# Sequence changes in a nanobody against a RelE/ParE family toxin from Flavobacterium

The target was a type II toxin-antitoxin system toxin of the RelE/ParE family, from Flavobacterium; the sequence used may be one domain of it. Such toxins are the growth-inhibiting halves of bacterial toxin-antitoxin pairs. The binder was a nanobody of 121 residues. Both the structures and the effects of each substitution were computed with a structure prediction model, judged by its confidence in the interface, and nothing was measured.

Target sequence: MIRKVIISSKAQNSLVEIAGYIENKFSVNARIIFMKKFRDSVLIASENPKIFPLSLNDKKLHKCVVTKQTSFLYKFNPTKLEIISIFDTRQNPNKIKKDIK

Starting nanobody sequence: EVQLVESGGGLVQPGGSLRLSCAASGRTFSTYAMGWFRQAPGKGRELVASISAGSGETYYPDSVEGRFTISRDNAKRMVYLQMNSLRAEDTAVYYCAADDSPRSIGIFLYWGQGTQVTVSS

In silico complex, binder last:
Amino acid sequence: MIRKVIISSKAQNSLVEIAGYIENKFSVNARIIFMKKFRDSVLIASENPKIFPLSLNDKKLHKCVVTKQTSFLYKFNPTKLEIISIFDTRQNPNKIKKDIK
Amino acid sequence: EVQLVESGGGLVQPGGSLRLSCAASGRTFSTYAMGWFRQAPGKGRELVASISAGSGETYYPDSVEGRFTISRDNAKRMVYLQMNSLRAEDTAVYYCAADDSPRSIGIFLYWGQGTQVTVSS
């Protein structure tokens, strides 16, 4: 079962913002490493979407933790996996307490 | 490794048009999804167009749909962004980007250095 991955406009902009932050703060190489980890997590979810738990905040969405700092929320059906939002806690540590993992 | 070099930026009046070009290096360009991102001063970088490798399926956010067109020439290893009906809010540095994944899912690992587009009367 291979699902088409759909990334919402909001999620795409968030991903690019996080990636740009990593590049500016660390390096181009650090951004590439992060983006590979993110891509790999999305591919795993698209092939086996129940492997990651439901979100505590929205039981209709699943949450994948990509790194300590970055997670994404998604929903799926048999043909599609849709990335709804992406979070990065480096800029707002209070968000991580609210989202409880 | 993929290297991307953008060109074609410049100063243009509102309502005008520009065509951006991106030269890509890499053995397997025809299998990459390609995209254009932009970053306005003081703002985050955002996707404005993407094109898949296989079918050439395109995506545009609402802010540019109908005005921007992405295209590719696999033989020349070129990606283009035609920008019409330009507005002041389109002023940004524009980046070419590549997704080298086998499934081309729109997660872009490689970006160029960017080309400036300024829309000003």

Residues are numbered sequentially along each chain as shown. The target site was formed mainly by two helices. One contributed Ser9, Gln12, Asn13, Leu15 and Val16, and the other Arg31, Ile32, Met35, Lys36, Phe38, Arg39, Val42, Leu43 and Glu47. A neighboring strand added Lys4, Val5 and Ile7. The surface therefore combined a greasy groove with several positive charges, Arg39 being the most central.

In the starting design, CDR3 of the nanobody did most of the work. Its Asp99 and Asp100 formed salt bridges with target Arg39, while Ile105, Ile107 and Leu109 covered the hydrophobic residues around it. The backbones of Gly106 and Leu109 hydrogen-bonded to target Gln12 and Arg31. In CDR2, Glu57 paired with target Lys4 and Tyr59 hydrogen-bonded to target Ser9. Below, "the template" means the best design up to that point, against which each mutant was compared.

## Leu109Tyr

The Leu109Tyr mutant was predicted to bind more weakly than the template, which stayed as it was. In the template, CDR3 residue Leu109 lay against target Met35, Lys36 and Arg39, with its backbone hydrogen-bonded to target Arg31. Tyr109 kept all of this and added a hydrogen bond to target Arg39. However, the salt bridges from Asp99 and Asp100 to that arginine disappeared, as did the contact between Tyr110 and target Ile32. A plausible reading is that the bulkier, polar ring gained one bond at the expense of stronger charge pairing nearby.

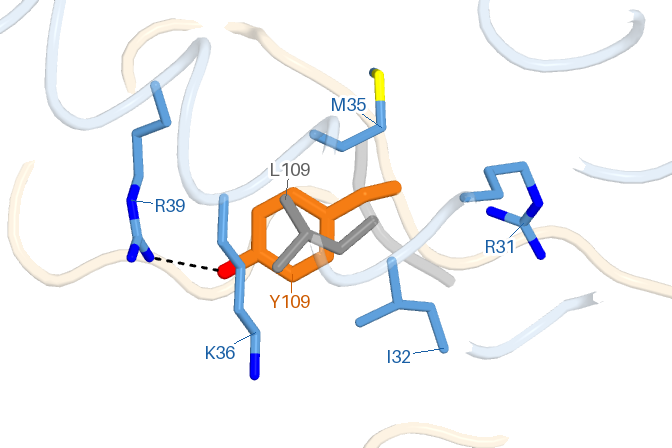
Close-up of Leu109Tyr with target Arg31, Ile32, Met35, Lys36 and Arg39; the old side chain is gray, the new one orange and the target's residues blue. In every panel, a dashed line is a polar contact in that particular model; the discussion ignores those that don't recur across predictions.

## Asp99Glu with Gly106Glu

The double mutant carrying Asp99Glu and Gly106Glu was computed to be strongly unfavorable, and the template was retained. Asp99 had formed a salt bridge with target Arg39, and the backbone of Gly106 had hydrogen-bonded to target Gln12. The model could not place either glutamate reliably against the target. One substitution kept the negative charge on a longer side chain, while the other put a charged side chain where there had been none. Either could have disturbed the loop, and this mutant cannot separate them.

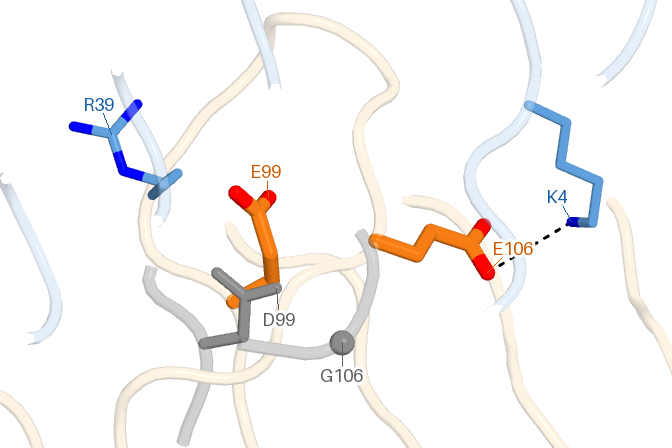
Close-up of Asp99Glu and Gly106Glu with target Lys4 and Arg39.

## Ile107Gln

Ile107Gln was predicted to be severely damaging, so the template did not change. Ile107, in the middle of CDR3, had been buried among target Ile7, Leu15, Phe38, Arg39 and Val42. With glutamine there, the model gave no dependable placement for the residue. The likely reason is polarity: an amide side chain is poorly suited to a mostly hydrophobic pocket.

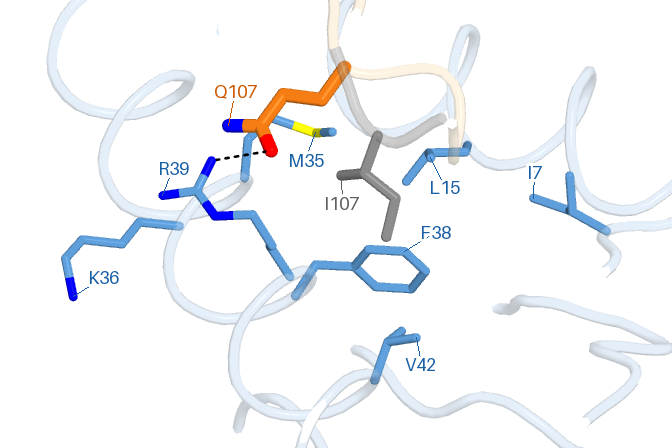
Close-up of Ile107Gln with target Ile7, Leu15, Met35, Lys36, Phe38, Arg39 and Val42.

## Ser101Asp with Gly106Met

The mutant combining Ser101Asp and Gly106Met was predicted to bind more tightly than the template, and it became the new template. Residue 101 touched target Arg39 both before and after the change, and the backbone of residue 106 kept its hydrogen bond to target Gln12. Arg103 lost its hydrogen bonds to the backbone of target Arg3 and to target Ser46, so the gain did not come from a longer list of contacts. A negative charge beside Arg39 is a reasonable partial explanation, but the two substitutions were not tested apart and the credit cannot be divided.

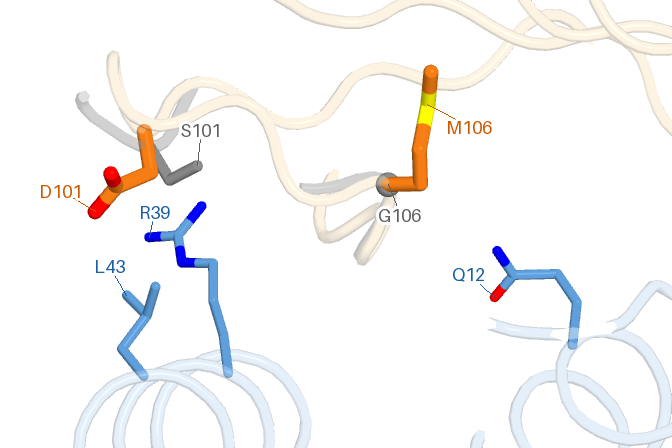
Close-up of Ser101Asp and Gly106Met with target Gln12, Arg39 and Leu43.

## Arg103Tyr

On the template now carrying Asp101 and Met106, Arg103Tyr had a large negative predicted effect and was not carried forward. Arg103 of CDR3 had rested against target Leu43. Tyr103 kept that contact and added target Ile2, so the contacts alone do not explain the loss. The substitution did remove a positive charge, which may have mattered in this part of the interface.

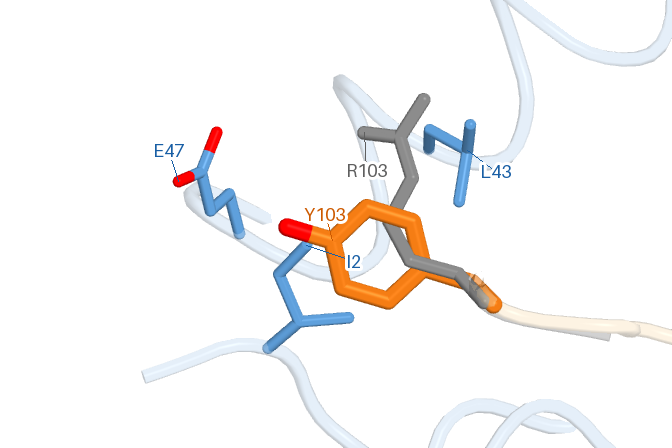
Close-up of Arg103Tyr with target Ile2, Leu43 and Glu47.

## Tyr59Asp with Asp101Ile

The mutant with Tyr59Asp and Asp101Ile was much less likely to bind, by the model, and the template stood. Tyr59 of CDR2 had hydrogen-bonded to target Ser9, whereas Asp59 held no lasting contact with the target. Ile101 still touched target Arg39, but without the negative charge of aspartate. The framework also loosened: Phe37 and Leu47 both lost target Gln12, and the Leu47 backbone lost its hydrogen bond to target Asn13. The loss of polar and charged partners probably contributed, though the share of each substitution is unknown.

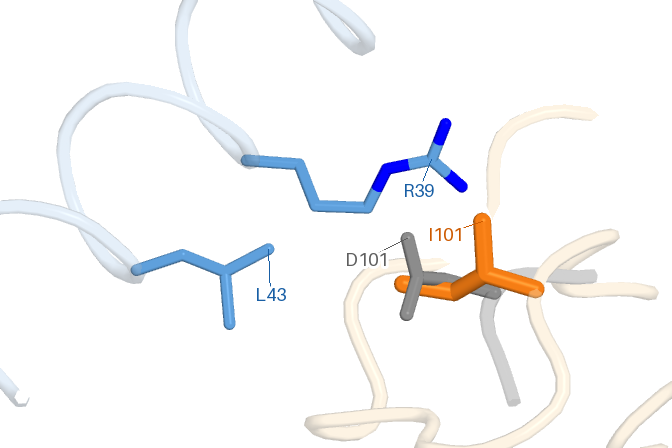
Close-up of Asp101Ile with target Arg39 and Leu43.

## Leu109Tyr with Asp101 and Met106 in place

Made again, now on the newer template, Leu109Tyr was predicted to bind far more weakly, and leucine was kept. As before, Tyr109 preserved the contacts of Leu109 with target Arg31, Met35, Lys36 and Arg39 and added a hydrogen bond to Arg39. This time the Asp100 salt bridge to Arg39 was lost while that of Asp99 survived. Ile107 also lost target Val42, and Phe108 lost target Gln12. The same inference holds: a larger, polar aromatic side chain appears to disturb its neighbors more than its extra bond repays.

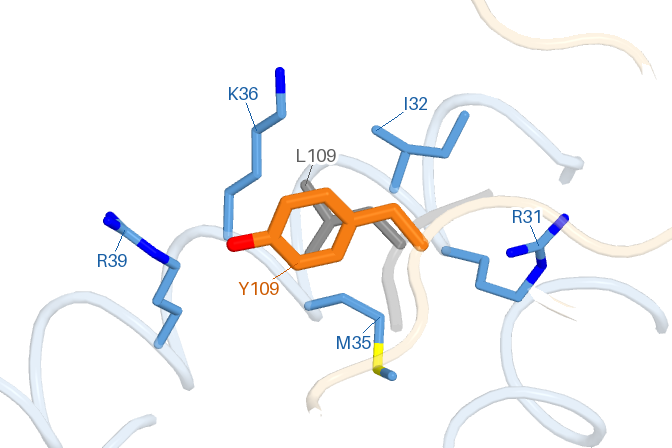
Close-up of Leu109Tyr on the newer template with target Arg31, Ile32, Met35, Lys36 and Arg39.

## Ile105Val with Leu109Phe

Ile105Val and Leu109Phe together were computed to be highly unfavorable, leaving the template unchanged. Val105 kept target Val5, Arg39 and Leu43 but lost Val42. Phe109 retained every contact made by Leu109, including the backbone hydrogen bond to target Arg31. Elsewhere, Asp99 and Asp100 both lost their salt bridges with Arg39, and Phe37 lost Gln12. The bulk of the new ring may have shifted the loop, but the pair does not show which substitution was responsible.

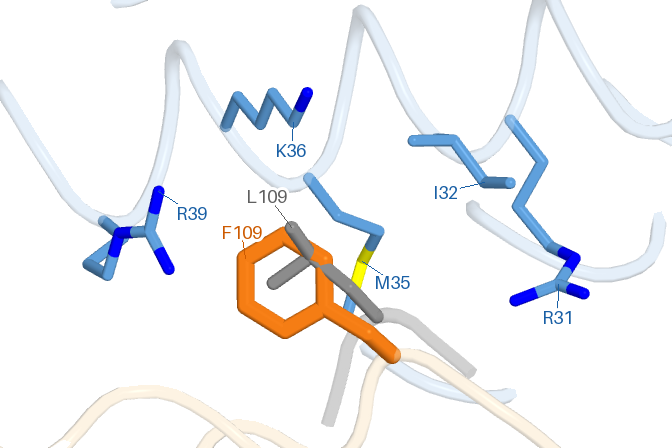
Close-up of Leu109Phe with target Arg31, Ile32, Met35, Lys36 and Arg39.

## Tyr59Lys with Ile107Phe

The Tyr59Lys and Ile107Phe double mutant was predicted to be severely damaging and was set aside. Lys59 formed no stable contact in place of the hydrogen bond from Tyr59 to target Ser9. Phe107 kept target Leu15, Phe38 and Val42 and reached Ile83, but gave up Ile7 and Arg39. Ser104 gained a contact with Arg39, while Asp99 lost its salt bridge to it, Ile105 no longer touched it, and Leu47 lost Gln12. Phenylalanine is hydrophobic but larger than isoleucine, so size may have been a problem at 107; the change at 59 could equally have contributed.

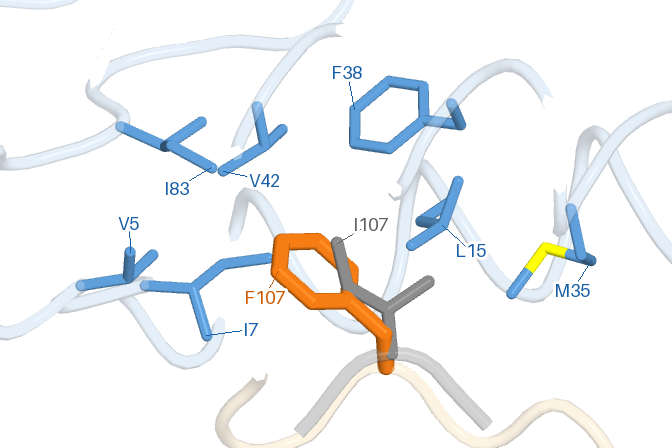
Close-up of Ile107Phe with target Val5, Ile7, Leu15, Met35, Phe38, Val42 and Ile83.

## Phe108Glu with Leu109Ile

Phe108Glu and Leu109Ile together had a strongly negative predicted effect, and the template remained in place. Phe108 had lain against target Gln12, and Leu109 had held its hydrophobic contacts and its backbone hydrogen bond to target Arg31. Neither replacement was positioned with any certainty. Exchanging an aromatic ring for a charged side chain is the more drastic change chemically, but the result belongs to the pair.

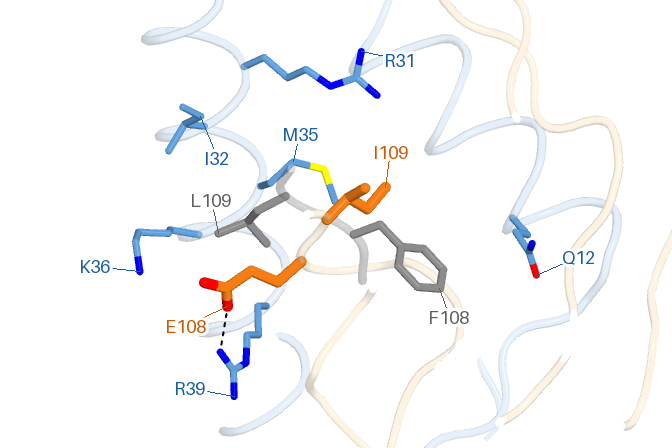
Close-up of Phe108Glu and Leu109Ile with target Gln12, Arg31, Ile32, Met35, Lys36 and Arg39.

## Asp100Gly

Asp100Gly was predicted to bind more weakly, and aspartate was kept. Asp100 had formed a salt bridge with target Arg39, while Gly100 made only marginal contact with it. The Asp99 salt bridge was lost too, along with the contacts of Ile105 with target Val42 and Leu109 with Arg39. Since glycine has no charged side chain, the simplest inference is that Arg39 was left without its partners.

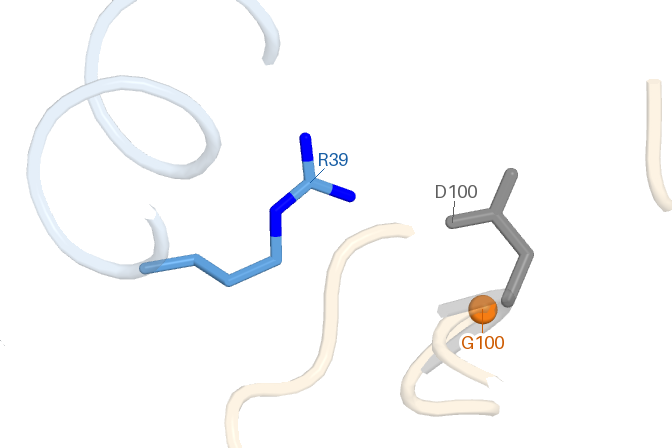
Close-up of Asp100Gly with target Arg39.

## Arg103Tyr with Met106His

The mutant bearing Arg103Tyr and Met106His was far less likely to bind, by the model, and did not replace the template. Tyr103 again touched target Ile2 and Leu43, and the backbone of His106 kept the hydrogen bond to target Gln12. The contacts therefore offer no explanation. Arg103Tyr alone had already been strongly unfavorable on this template, so the removed positive charge may again have counted, and the effect of histidine remains unresolved.

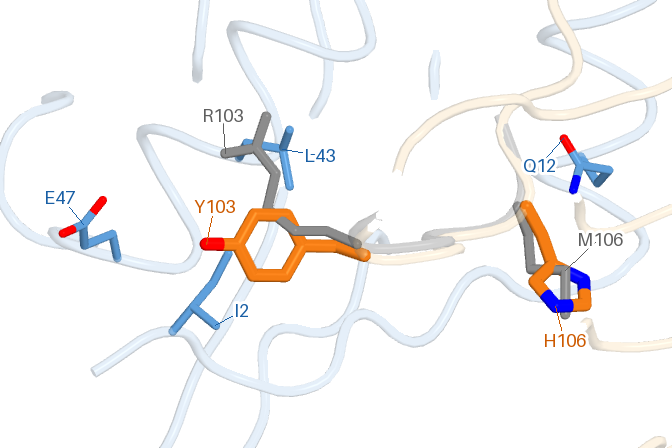
Close-up of Arg103Tyr and Met106His with target Ile2, Gln12, Leu43 and Glu47.

## Asp99Glu

Tested by itself, Asp99Glu was computed to be unfavorable, and the template kept its aspartate. The salt bridge from Asp99 to target Arg39 was gone, and Glu99 settled into no lasting contact. Trp111 gained target Ala19 and Gly20, but Phe108 lost Gln12 and Leu109 lost Arg39. Because the charge was unchanged, the extra length of glutamate is the likeliest cause.

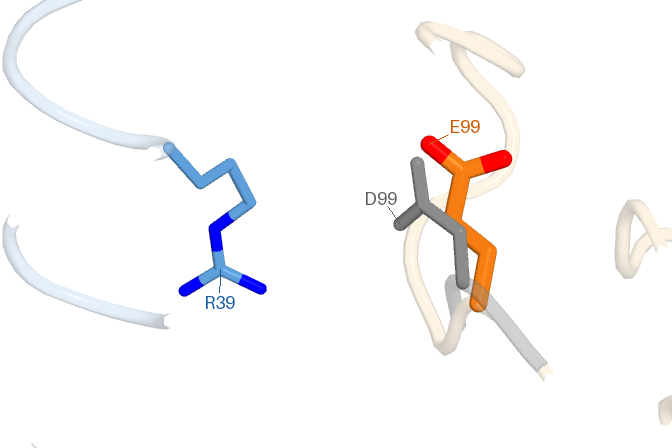
Close-up of Asp99Glu with target Arg39.

## Met106Leu with Leu109Tyr

Met106Leu combined with Leu109Tyr was predicted to be heavily damaging, so neither was carried forward. The backbone of Leu106 still hydrogen-bonded to target Gln12, and Tyr109 again kept its inherited contacts and added a hydrogen bond to Arg39. Both aspartate salt bridges to Arg39 were lost, Ile107 lost Val42, and the nanobody's Arg103 came close to Arg39, placing two positive charges near each other. Leu109Tyr alone had been similarly harmful on this template, so the effect of Met106Leu cannot be judged.

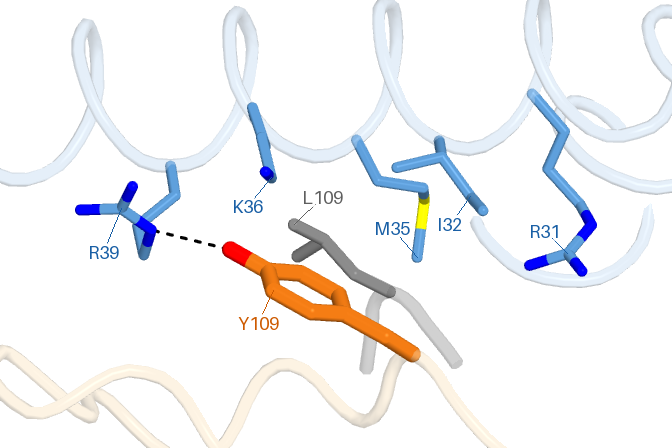
Close-up of Leu109Tyr, made together with Met106Leu, with target Arg31, Ile32, Met35, Lys36 and Arg39.

## Ile105Thr

Ile105Thr was predicted to be advantageous, and it was carried into the template. Ile105 had touched target Val5, Arg39, Val42 and Leu43; Thr105 kept only Arg39 and Leu43. Trp111 gained a contact with target Ala19. Fewer direct contacts do not readily explain an improvement. Threonine is smaller and more polar than isoleucine, which may suit a place beside a charged arginine, but this is a tentative inference.

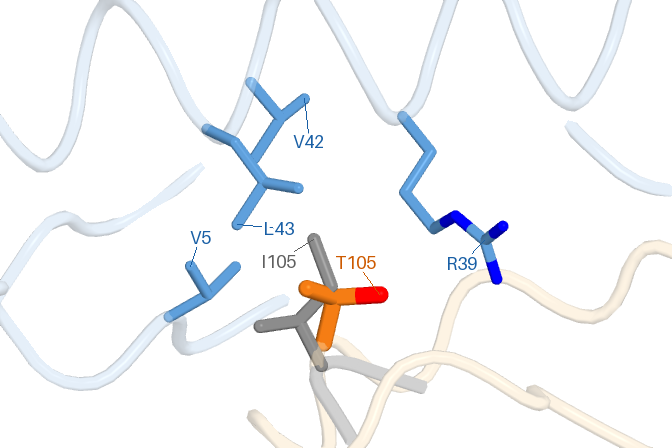
Close-up of Ile105Thr with target Val5, Arg39, Val42 and Leu43.

## Asp101Leu with Phe108Leu

On the template that now included Thr105, Asp101Leu and Phe108Leu together were predicted to bind much more weakly, and the template stayed. Leu101 still touched target Arg39 but brought no negative charge. Leu108 lost target Gln12 and had only a slight contact with Met35, while Phe37 also lost Gln12. Loss of the charge and of the aromatic ring are both plausible causes that this mutant does not separate.

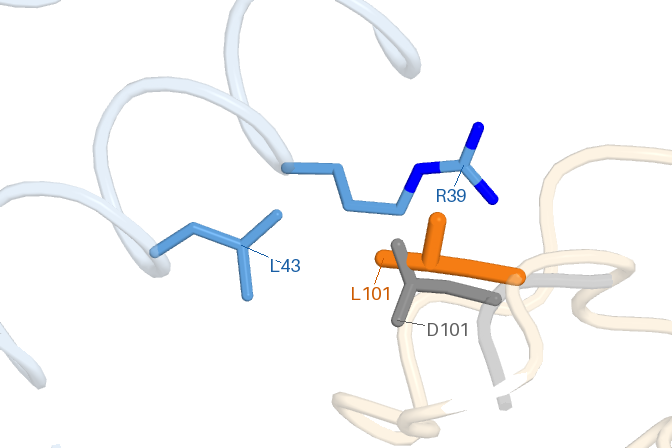
Close-up of Asp101Leu with target Arg39 and Leu43.

## The best design

The best design overall was the template carrying Ser101Asp, Ile105Thr and Gly106Met. It was predicted to bind far more tightly than the starting nanobody, with a confidently modelled interface. Asp99 and Asp100 held target Arg39, with Asp101 beside it, and Arg103 formed a salt bridge with target Glu47.

Final nanobody sequence: EVQLVESGGGLVQPGGSLRLSCAASGRTFSTYAMGWFRQAPGKGRELVASISAGSGETYYPDSVEGRFTISRDNAKRMVYLQMNSLRAEDTAVYYCAADDDPRSTMIFLYWGQGTQVTVSS

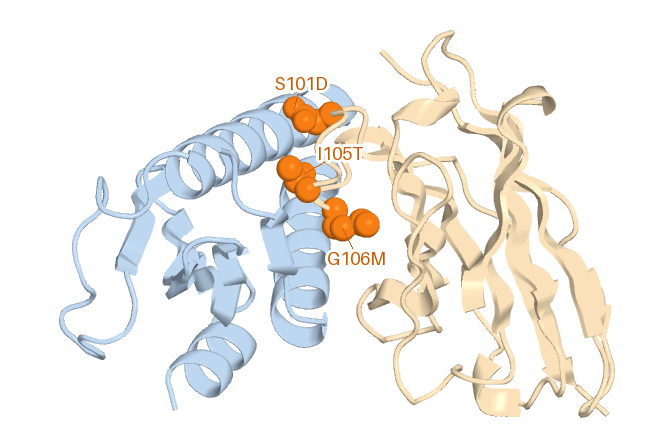
The whole final complex, with the target pale blue, the binder pale orange, and the side chains that differ from the start shown as orange spheres.

## What this target wants from a binder

The predictions favor a CDR3 that surrounds target Arg39 with short negative side chains. Aspartate was preferred at 99 over glutamate and at 100 over glycine. Aspartate at 101 also looks favorable, although every change there was made alongside another.

Next to this charged cluster, the site calls for hydrophobic side chains of the right size. Isoleucine at 107 suits the pocket lined by Leu15, Phe38 and Val42; glutamine was strongly disfavored, and phenylalanine fared badly in a pair. Leucine is favored at 109, where tyrosine was unfavorable each time despite its added hydrogen bond. Phenylalanine and isoleucine there were tested only in pairs.

At 103 the predictions favor arginine, which can pair with Glu47, over tyrosine. At 105, threonine was preferred to isoleucine, so more hydrophobic contact is not always better. Methionine at 106 belongs to the best design, but its own contribution is unproven, as the backbone there bonded to Gln12 with several different side chains. Tyrosine at 59, bonded to Ser9, and phenylalanine at 108, against Gln12, are best kept, with the caution that their replacements were never tested alone.

The main things to avoid are losing or lengthening the acids that face Arg39, placing polar groups in the hydrophobic pocket, and adding bulk at 109. Contacts retained at the substituted residue were a poor guide by themselves, since several unfavorable mutants kept them while neighboring interactions were lost.